# Design review: a minibinder against a cyclodeaminase/cyclohydrolase domain

A phenylalanine on one of the target's helices marked this site, surrounded by small, hydrophobic and acidic residues. The target was a cyclodeaminase/cyclohydrolase domain-containing protein from unclassified Candidatus Omnitrophota, possibly just one domain of it, and the binder was a helical protein of 64 residues. No experiment stood behind the structures or binding outcomes described here; all were predictions.

Target sequence: MDYIKGSIKDYLKDLAAKMPAPGGGSAAALSAAMGASLLAMTCNFTLGKEKYRKYEPRIKKILAQALSLEKRFIKLVDDDIRAYASGDMERAIGVPAEVCFLSYDLMKLAGEVMQKGNRRLVSDAALAAVLAETSFVAGYLYVEANLRLLKSGLGHYKGLEKDLKPLKRKIRAMRKKVEVKVGYSA

Starting binder: SLEEMSLEELVEELAKAVETGKPVMRIFVFAFLRAEEEGGPEAKEIKKELKRLLEEAEEKRKKQ

The two are predicted to dock like this:
Amino acid sequence: MDYIKGSIKDYLKDLAAKMPAPGGGSAAALSAAMGASLLAMTCNFTLGKEKYRKYEPRIKKILAQALSLEKRFIKLVDDDIRAYASGDMERAIGVPAEVCFLSYDLMKLAGEVMQKGNRRLVSDAALAAVLAETSFVAGYLYVEANLRLLKSGLGHYKGLEKDLKPLKRKIRAMRKKVEVKVGYSA
Amino acid sequence: SLEEMSLEELVEELAKAVETGKPVMRIFVFAFLRAEEEGGPEAKEIKKELKRLLEEAEEKRKKQ
Repeated sequence: MDYIKGSIKDYLKDLAAKMPAPGGGSAAALSAAMGASLLAMTCNFTLGKEKYRKYEPRIKKILAQALSLEKRFIKLVDDDIRAYASGDMERAIGVPAEVCFLSYDLMKLAGEVMQKGNRRLVSDAALAAVLAETSFVAGYLYVEANLRLLKSGLGHYKGLEKDLKPLKRKIRAMRKKVEVKVGYSA
Repeated sequence: SLEEMSLEELVEELAKAVETGKPVMRIFVFAFLRAEEEGGPEAKEIKKELKRLLEEAEEKRKKQ
């Protein structure tokens, strides 16, 4: 079943039920998708405003990047569900790993929009950053959980924690700076 | 960006990261999942090459 083509209500009902899927990995991807959508919304409300004219070329590029991330995260919601249904351990690791890497990208873009974007929507850009860090941490948990299930045969994932661990530290620090900045802006 | 690259360009990008000692897993995960989505004999060969490049990267790390 393609939950991305269905209602939010049906997805949440099934997520809460005693069912093998959807599960927490798909929720991580959905959280990141919402973050990307919020960032795109902030960009759309920044473009065309005289106050922000000097940043307009950069904001247009960030908008395109946020929409690309949104599209990819939406696909990853159903990719996670299908990975569980098929018993595909490579996808079961790869999908949450991609959520981590893309959520890190989302966090960086959110930080720029908080500095350059429409101040009336600073809370929405900050929420995009919060969701990016949340989605990264959630993806990281599922990467670790699934790597612990591997005894042999998927050794090519050995470098994954090494590459993600520095990003985990960085995204947590970036989230802390978002909280401080929102406090000053309010 | 990785999203705009073909599978063969993604293999080349991974090879560059391996050659220069840069982090490899972002490129590998994206390329591998994309190859899984496309399927077919060409994608199967791409997945084999991606795995080979990761083994090369691991061997370089062990010599450090």

Each mutant was made from the best binder so far, called the parent, and compared with it.

## R26A+F30I+E37M

Binder Arg26 lay against target Phe101, hydrogen-bonded to its backbone and paired with target Asp105. Binder Phe30 grazed target Glu98, while binder Glu37 formed salt bridges with target Arg72 and Lys75. Carrying R26A+F30I+E37M, the binder was predicted to attach far less firmly. No reliable pose emerged. Lost charge pairing was a plausible cause, though no single mutation could be blamed.

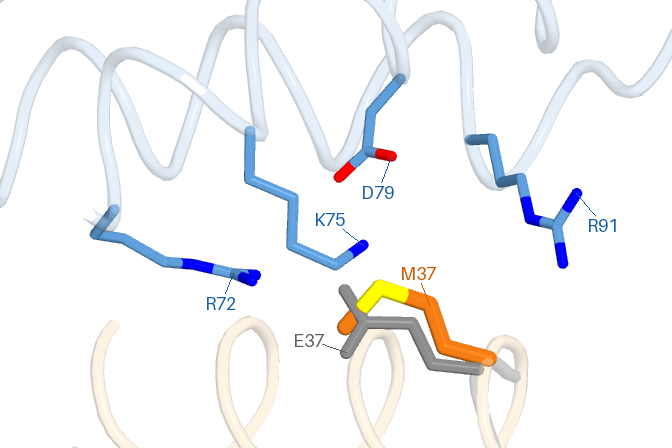
E37M laid onto the parent's pose near target Arg72, Lys75 and Asp79, with the old side chain gray, the new one orange and target residues blue. In every panel, a dashed line is a polar contact in that particular model; the text goes by what most predictions agree on, which may be fewer bonds.

## P23K+R26N

Binder Pro23, in a loop, only brushed target Asp163, whereas Arg26 engaged target Phe101 and Asp105. These mutations greatly weakened predicted binding, and the binder could not be placed with confidence. Asparagine, short and neutral, probably could not replace arginine's salt bridge, although losing the rigid proline may also have mattered.

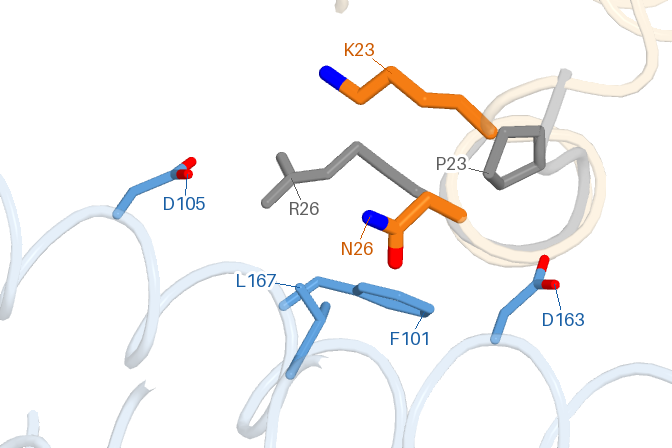
R26N and P23K laid onto the parent's pose near target Phe101, Asp105 and Asp163.

## R26F+L33E+E37W

Binder Leu33 rested on target Gly94, Val95 and Glu98, between the salt bridges made by binder Arg26 and Glu37. As modelled, the mutant was probably a far weaker binder than the parent. Its pose was unresolved. Aromatic rings cannot form those salt bridges, and the new glutamate may have been repelled by target Glu98.

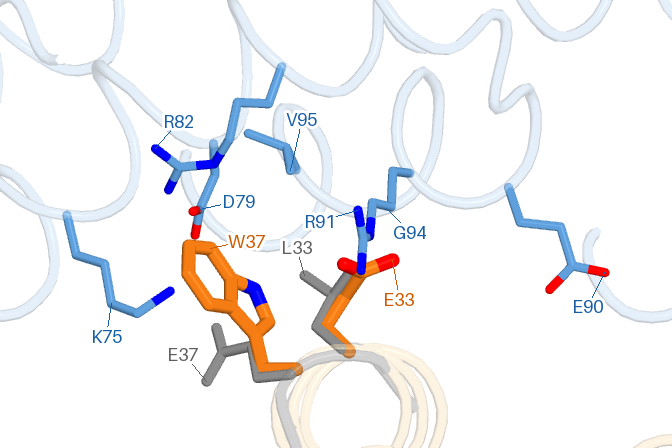
L33E and E37W laid onto the parent's pose near target Lys75, Arg91, Gly94 and Val95.

## R26V+K51S

Binder Arg26 paired with target Asp105, while Lys51, on the binder's third helix, paired with target Glu90 and leaned on His156. With R26V+K51S, the binder was expected to attach much less firmly. No dependable complex was obtained, perhaps because both positive charges had helped to position the binder on this acidic surface.

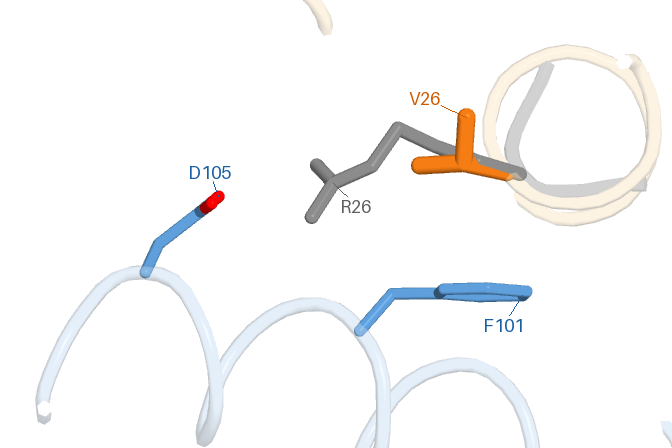
R26V beside target Phe101 and Asp105.

## F32M+E37D

On the binder's second helix, Phe32 lay against target Glu90, and Glu37 paired with target Arg72 and Lys75 near the like charge of Asp79. F32M+E37D strengthened predicted binding, and this mutant became the parent.

Binder Met32 only skimmed target Glu90 and Tyr157. Asp37 kept the bridge to target Lys75 and exchanged Arg72 for Arg91, still close to Asp79. The shorter acid may have fitted this basic cluster better, but its effect was not separated from that of Met32.

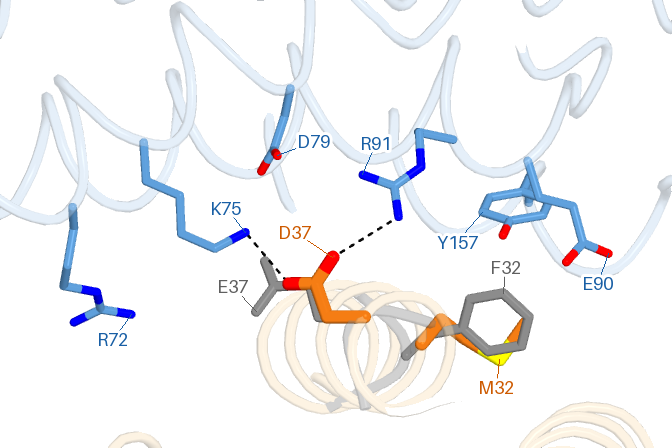
E37D and F32M among target Arg72, Lys75, Glu90, Arg91 and Tyr157.

## R34K+E36K+K44E

Binder Glu36 rested on target Arg91, close to the negative charge of target Asp88. Binder Arg34 and Lys44 had no lasting contact with the target. The mutant was predicted to be a stronger binder than the parent, and its mutations were carried forward.

Binder Lys36 formed salt bridges with target Asp88 and Glu90, lay along Glu90 and Arg91, and made a backbone hydrogen bond with Arg91. Binder Val29 also traded target Glu98 for Leu160. Turning repulsion into attraction at position 36 was the likeliest explanation, although binder Lys34 and Glu44, still off the interface, could have contributed indirectly.

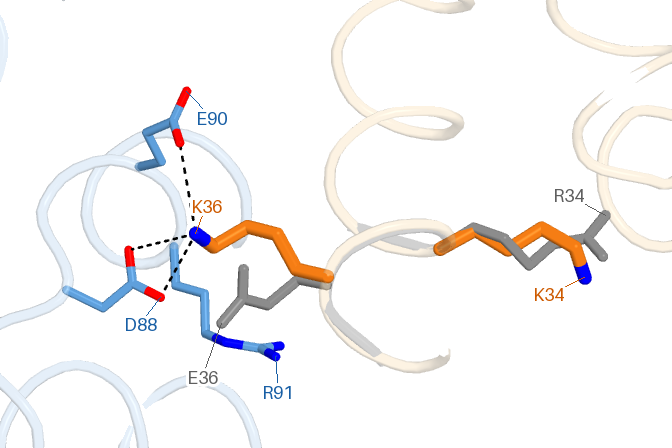
E36K and R34K with target Asp88, Glu90 and Arg91.

## E3Y+V29S+L54V

Binder Glu3, in a loop, grazed target Ser68. Val29 sat against target Gly94, Ala97, Tyr157 and Leu160, and Leu54 against target His156. Carrying E3Y+V29S+L54V, the binder was computed to attach more firmly, and it became the parent.

Binder Tyr3 lay against target Arg72, a common pairing for an aromatic ring. Val54 stayed on target His156, joined by binder Glu55. However, Ser29 only brushed target Ala97, Phe101 and Leu160, and binder Leu33 left target Glu98. Gains at the edges may have outweighed lighter central packing, but the contacts did not show whether serine itself helped.

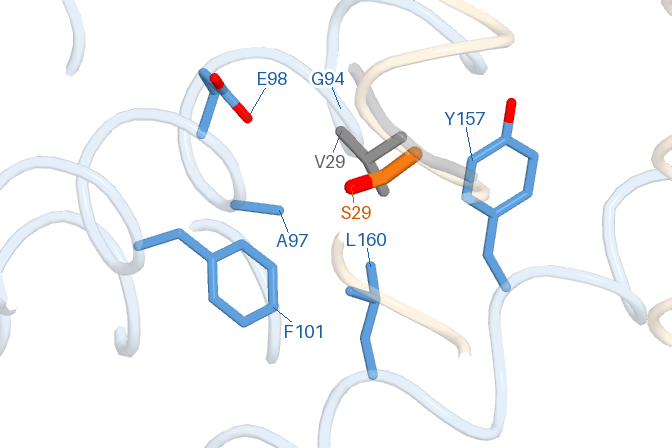
V29S facing target Gly94, Ala97, Phe101, Tyr157 and Leu160.

## S29F+F30N+D37E

Binder Ser29 touched the target lightly around Ala97, Phe30 now rested on target Glu98, and Asp37 bridged target Lys75 and Arg91. These mutations sharply weakened modelled binding.

Binder Phe29 reached target Ile93, Gly94, Ala97, Tyr157 and Leu160, but binder Leu33 came away from Gly94 and Val95. Glu37 paired only with target Lys75. The large ring may have gained its contacts at the expense of the next helical turn, compounding the lost salt bridge.

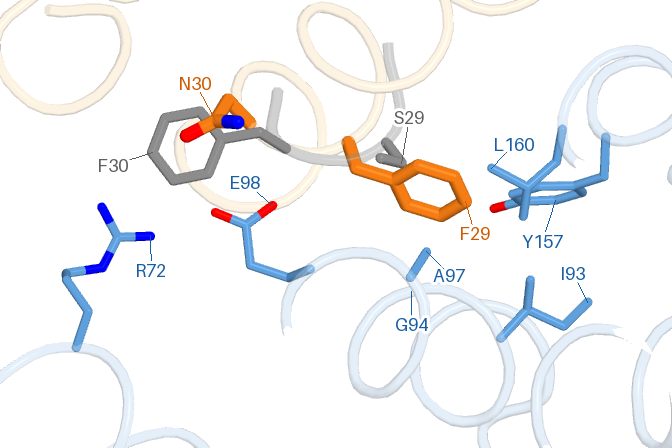
S29F and F30N near target Ile93, Gly94, Ala97, Glu98 and Tyr157.

## Y3E+M25W

Binder Tyr3 leaned on target Arg72. Met25 nestled among target Tyr157, Gly159, Leu160 and Asp163, with a backbone hydrogen bond to Asp163. By prediction, the mutant was probably a weaker binder than the parent.

Binder Glu3 still touched target Arg72 and hydrogen-bonded to Ser68. Trp25 kept methionine's partners and added target His156, while binder Phe28, Lys51 and Val54 all lost their packing on that histidine. The bulky indole may have crowded them out.

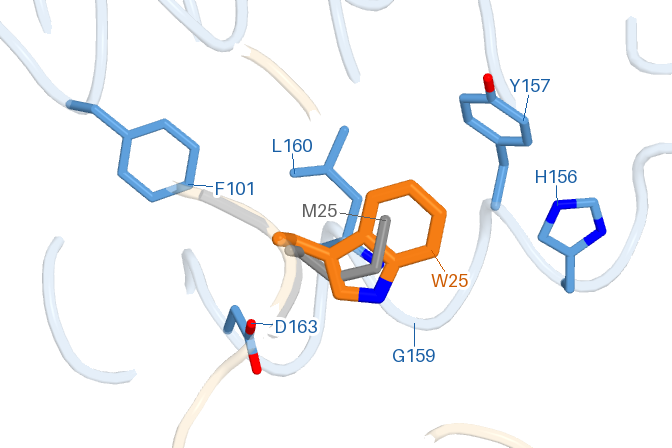
M25W among target His156, Tyr157, Gly159, Leu160 and Asp163.

## P23R+M25W+F28T

Binder Pro23 skimmed target Asp163, Met25 covered the patch around target Leu160, and Phe28 met target His156 and Tyr157. With these mutations, the binder was predicted to attach far less firmly.

Binder Arg23 still only grazed target Asp163, Trp25 exchanged target Tyr157 for Lys162, and Thr28 hardly reached target His156. Binder Arg26 switched from target Asp105 to Glu98, and binder Val24 lost its backbone hydrogen bond to Asp163. Lost aromatic packing and the rearranged polar contacts probably both counted.

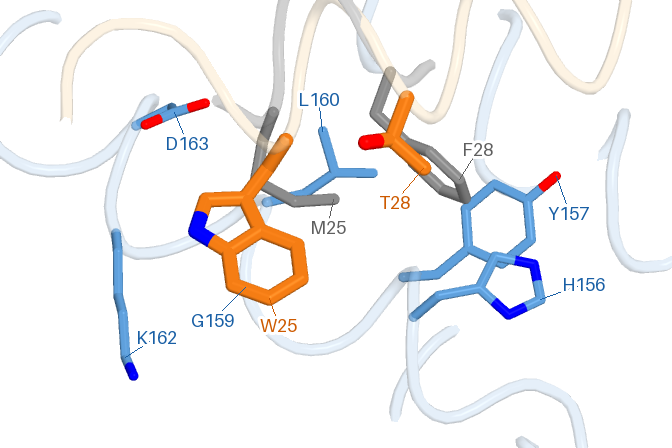
M25W and F28T near target His156, Tyr157, Leu160, Lys162 and Asp163.

## R26Y+K36L+D37I

Binder Arg26 paired with target Asp105, Lys36 with target Asp88 and Glu90, and Asp37 with target Lys75 and Arg91. R26Y+K36L+D37I severely weakened computed binding and left no trustworthy pose. Uncharged, largely hydrophobic side chains were probably a poor match for these charged partners.

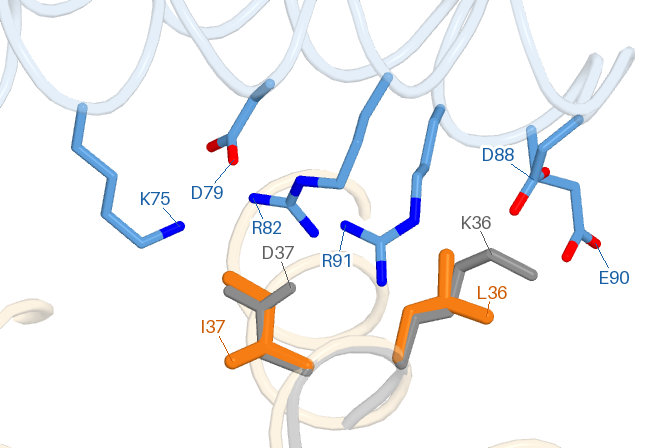
K36L and D37I laid onto the parent's pose near target Lys75, Asp88, Glu90 and Arg91.

## M25W+F28Y+D37Q

Binder Met25 and Phe28 both lay against target Tyr157, while Asp37 held target Lys75 and Arg91. The mutant was expected to be a much weaker binder than the parent.

The pose shifted. Binder Trp25 spread onto target Phe101 and His156, Tyr28 traded its packing for a hydrogen bond to target Tyr157, and Gln37 scarcely met target Lys75. Binder Leu33 moved from target Arg91, Gly94 and Val95 to Glu98. Extra bulk at one end of the helix and lost charge at the other may have unseated it.

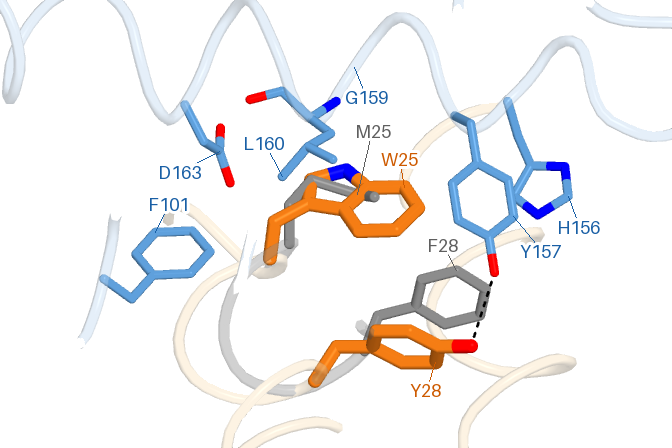
M25W and F28Y beside target Phe101, His156, Tyr157 and Leu160.

## R26L+F28L

Binder Arg26 engaged target Phe101 and Asp105, and Phe28 sat against target His156 and Tyr157. Carrying both leucines, the binder was modelled as attaching far less firmly, and its placement was uncertain. Leucine offers neither a charge nor a flat ring, so either loss could have contributed.

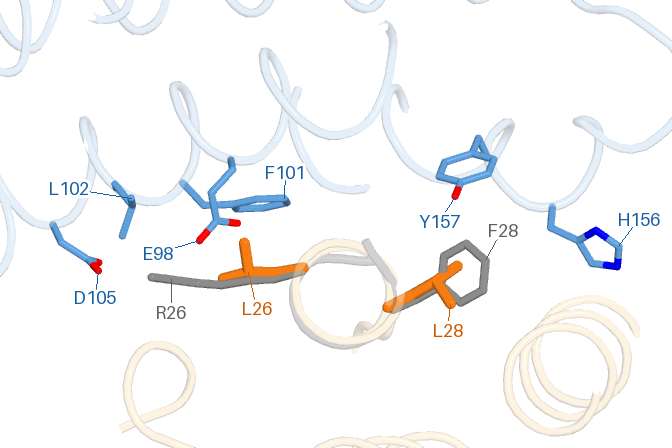
R26L and F28L laid onto the parent's pose near target Phe101, Asp105, His156 and Tyr157.

## F28W+K51R+L54 position: V54P

Binder Phe28, Lys51 and Val54 gathered around target His156, with Lys51 also pairing with target Glu90. These mutations greatly weakened predicted binding.

Each new residue kept its predecessor's partners. However, binder Glu55 lost its packing and hydrogen bond with target His156, and binder Met25 left target Tyr157. Proline interrupts helical hydrogen bonding and may have distorted the third helix, though the larger tryptophan was also a suspect.

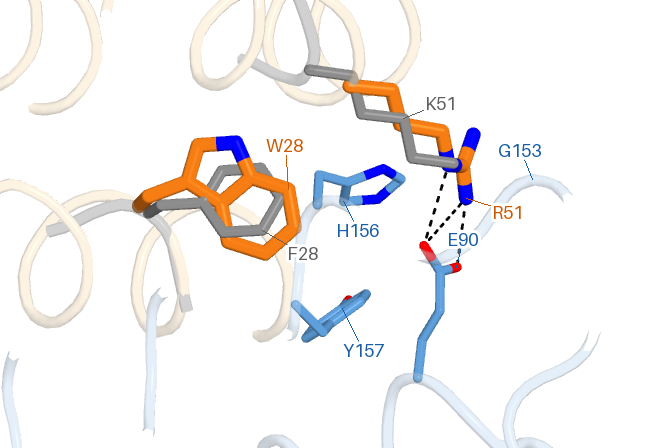
K51R and F28W near target Glu90, His156 and Tyr157.

## S29M+F30N+D37Q

Binder Ser29 brushed target Ala97, Phe101 and Leu160, Phe30 lay on target Glu98, and Asp37 bridged target Lys75 and Arg91. As computed, the mutant was probably a weaker binder than the parent.

Binder Met29 reached target Gly94, Ala97, Glu98 and Phe101, but Asn30 only grazed Glu98 and Gln37 found no steady partner. Binder Leu33 again left target Gly94 and Val95. These losses apparently outweighed new salt bridges from binder Glu58 and Arg61 to target Lys162 and Asp163.

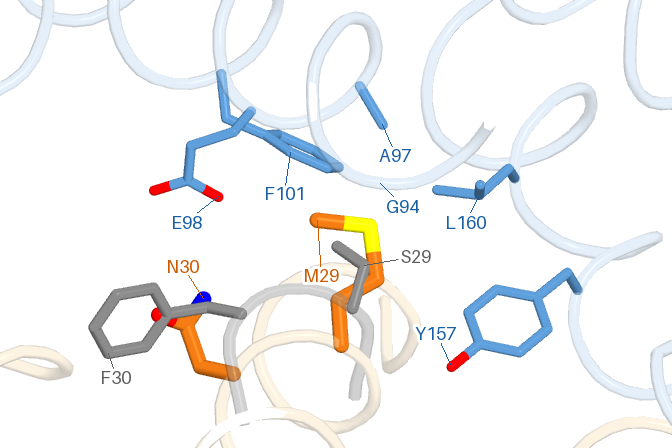
S29M and F30N facing target Gly94, Ala97, Glu98 and Phe101.

## R26K+F30L+R61M

Binder Arg26 engaged target Phe101 and Asp105, Phe30 rested on target Glu98, and Arg61 touched the like-charged target Lys162. With these mutations, the binder was predicted to attach less firmly.

Binder Lys26 kept arginine's partners and Met61 stayed on target Lys162, but Leu30 only skimmed target Arg72 and Glu98. Binder Tyr3 left Arg72, and binder Lys36 lost its backbone hydrogen bond to target Arg91. A positive charge at position 26 seemed able to preserve the pose, and the contacts did not single out a cause for the decline.

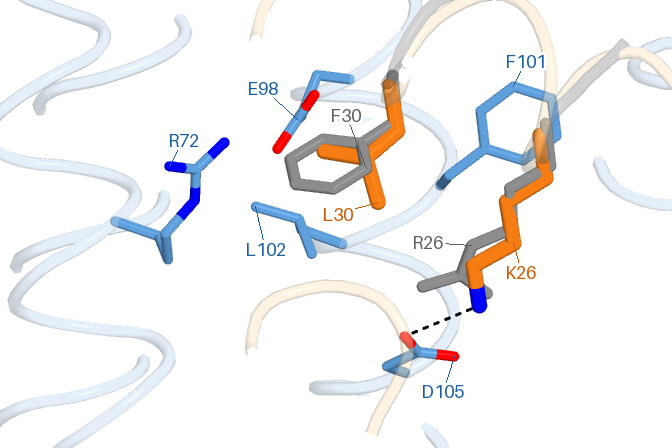
R26K and F30L near target Arg72, Glu98, Phe101 and Asp105.

## The final design and what the target favored

The best design was the E3Y+V29S+L54V mutant, which also carried F32M+E37D and R34K+E36K+K44E. It was predicted to bind far better than the starting binder, with a confidently modelled interface.

Final binder: SLYEMSLEELVEELAKAVETGKPVMRIFSFAMLKAKDEGGPEAEEIKKELKRLVEEAEEKRKKQ

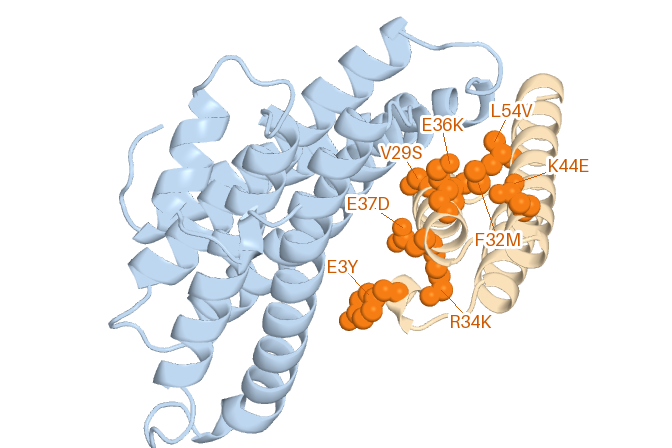
The whole final complex, with the target pale blue, the binder pale orange and side chains that differ from the start as orange spheres.

The predictions favored matched charges along the binder's second helix: Arg26 against target Phe101 and Asp105, Lys36 beside target Asp88 and Glu90, and the short acid Asp37 toward target Lys75 and Arg91. Every mutant with an uncharged residue at position 26 lacked a reliable pose.

They also favored moderately sized hydrophobic side chains, with flexible Met25 on the target patch from Tyr157 to Asp163, Phe28 on target His156 and Tyr157, Phe30 on target Glu98, and Leu33 over target Gly94 and Val95. Backbone hydrogen bonds tied binder Val24 and Met25 to target Asp163, and the third helix set Lys51, Val54 and Glu55 around target His156.

The predictions went against designs with tryptophan at binder position 25, a replacement for Phe28 or Phe30, a large residue at 29, a neutral one at 37 or proline at 54. Because mutations always came in groups, these preferences remained inferences. Larger side chains repeatedly gained contacts while their neighbors lost them, so a fuller local fit was a poor guide to predicted binding.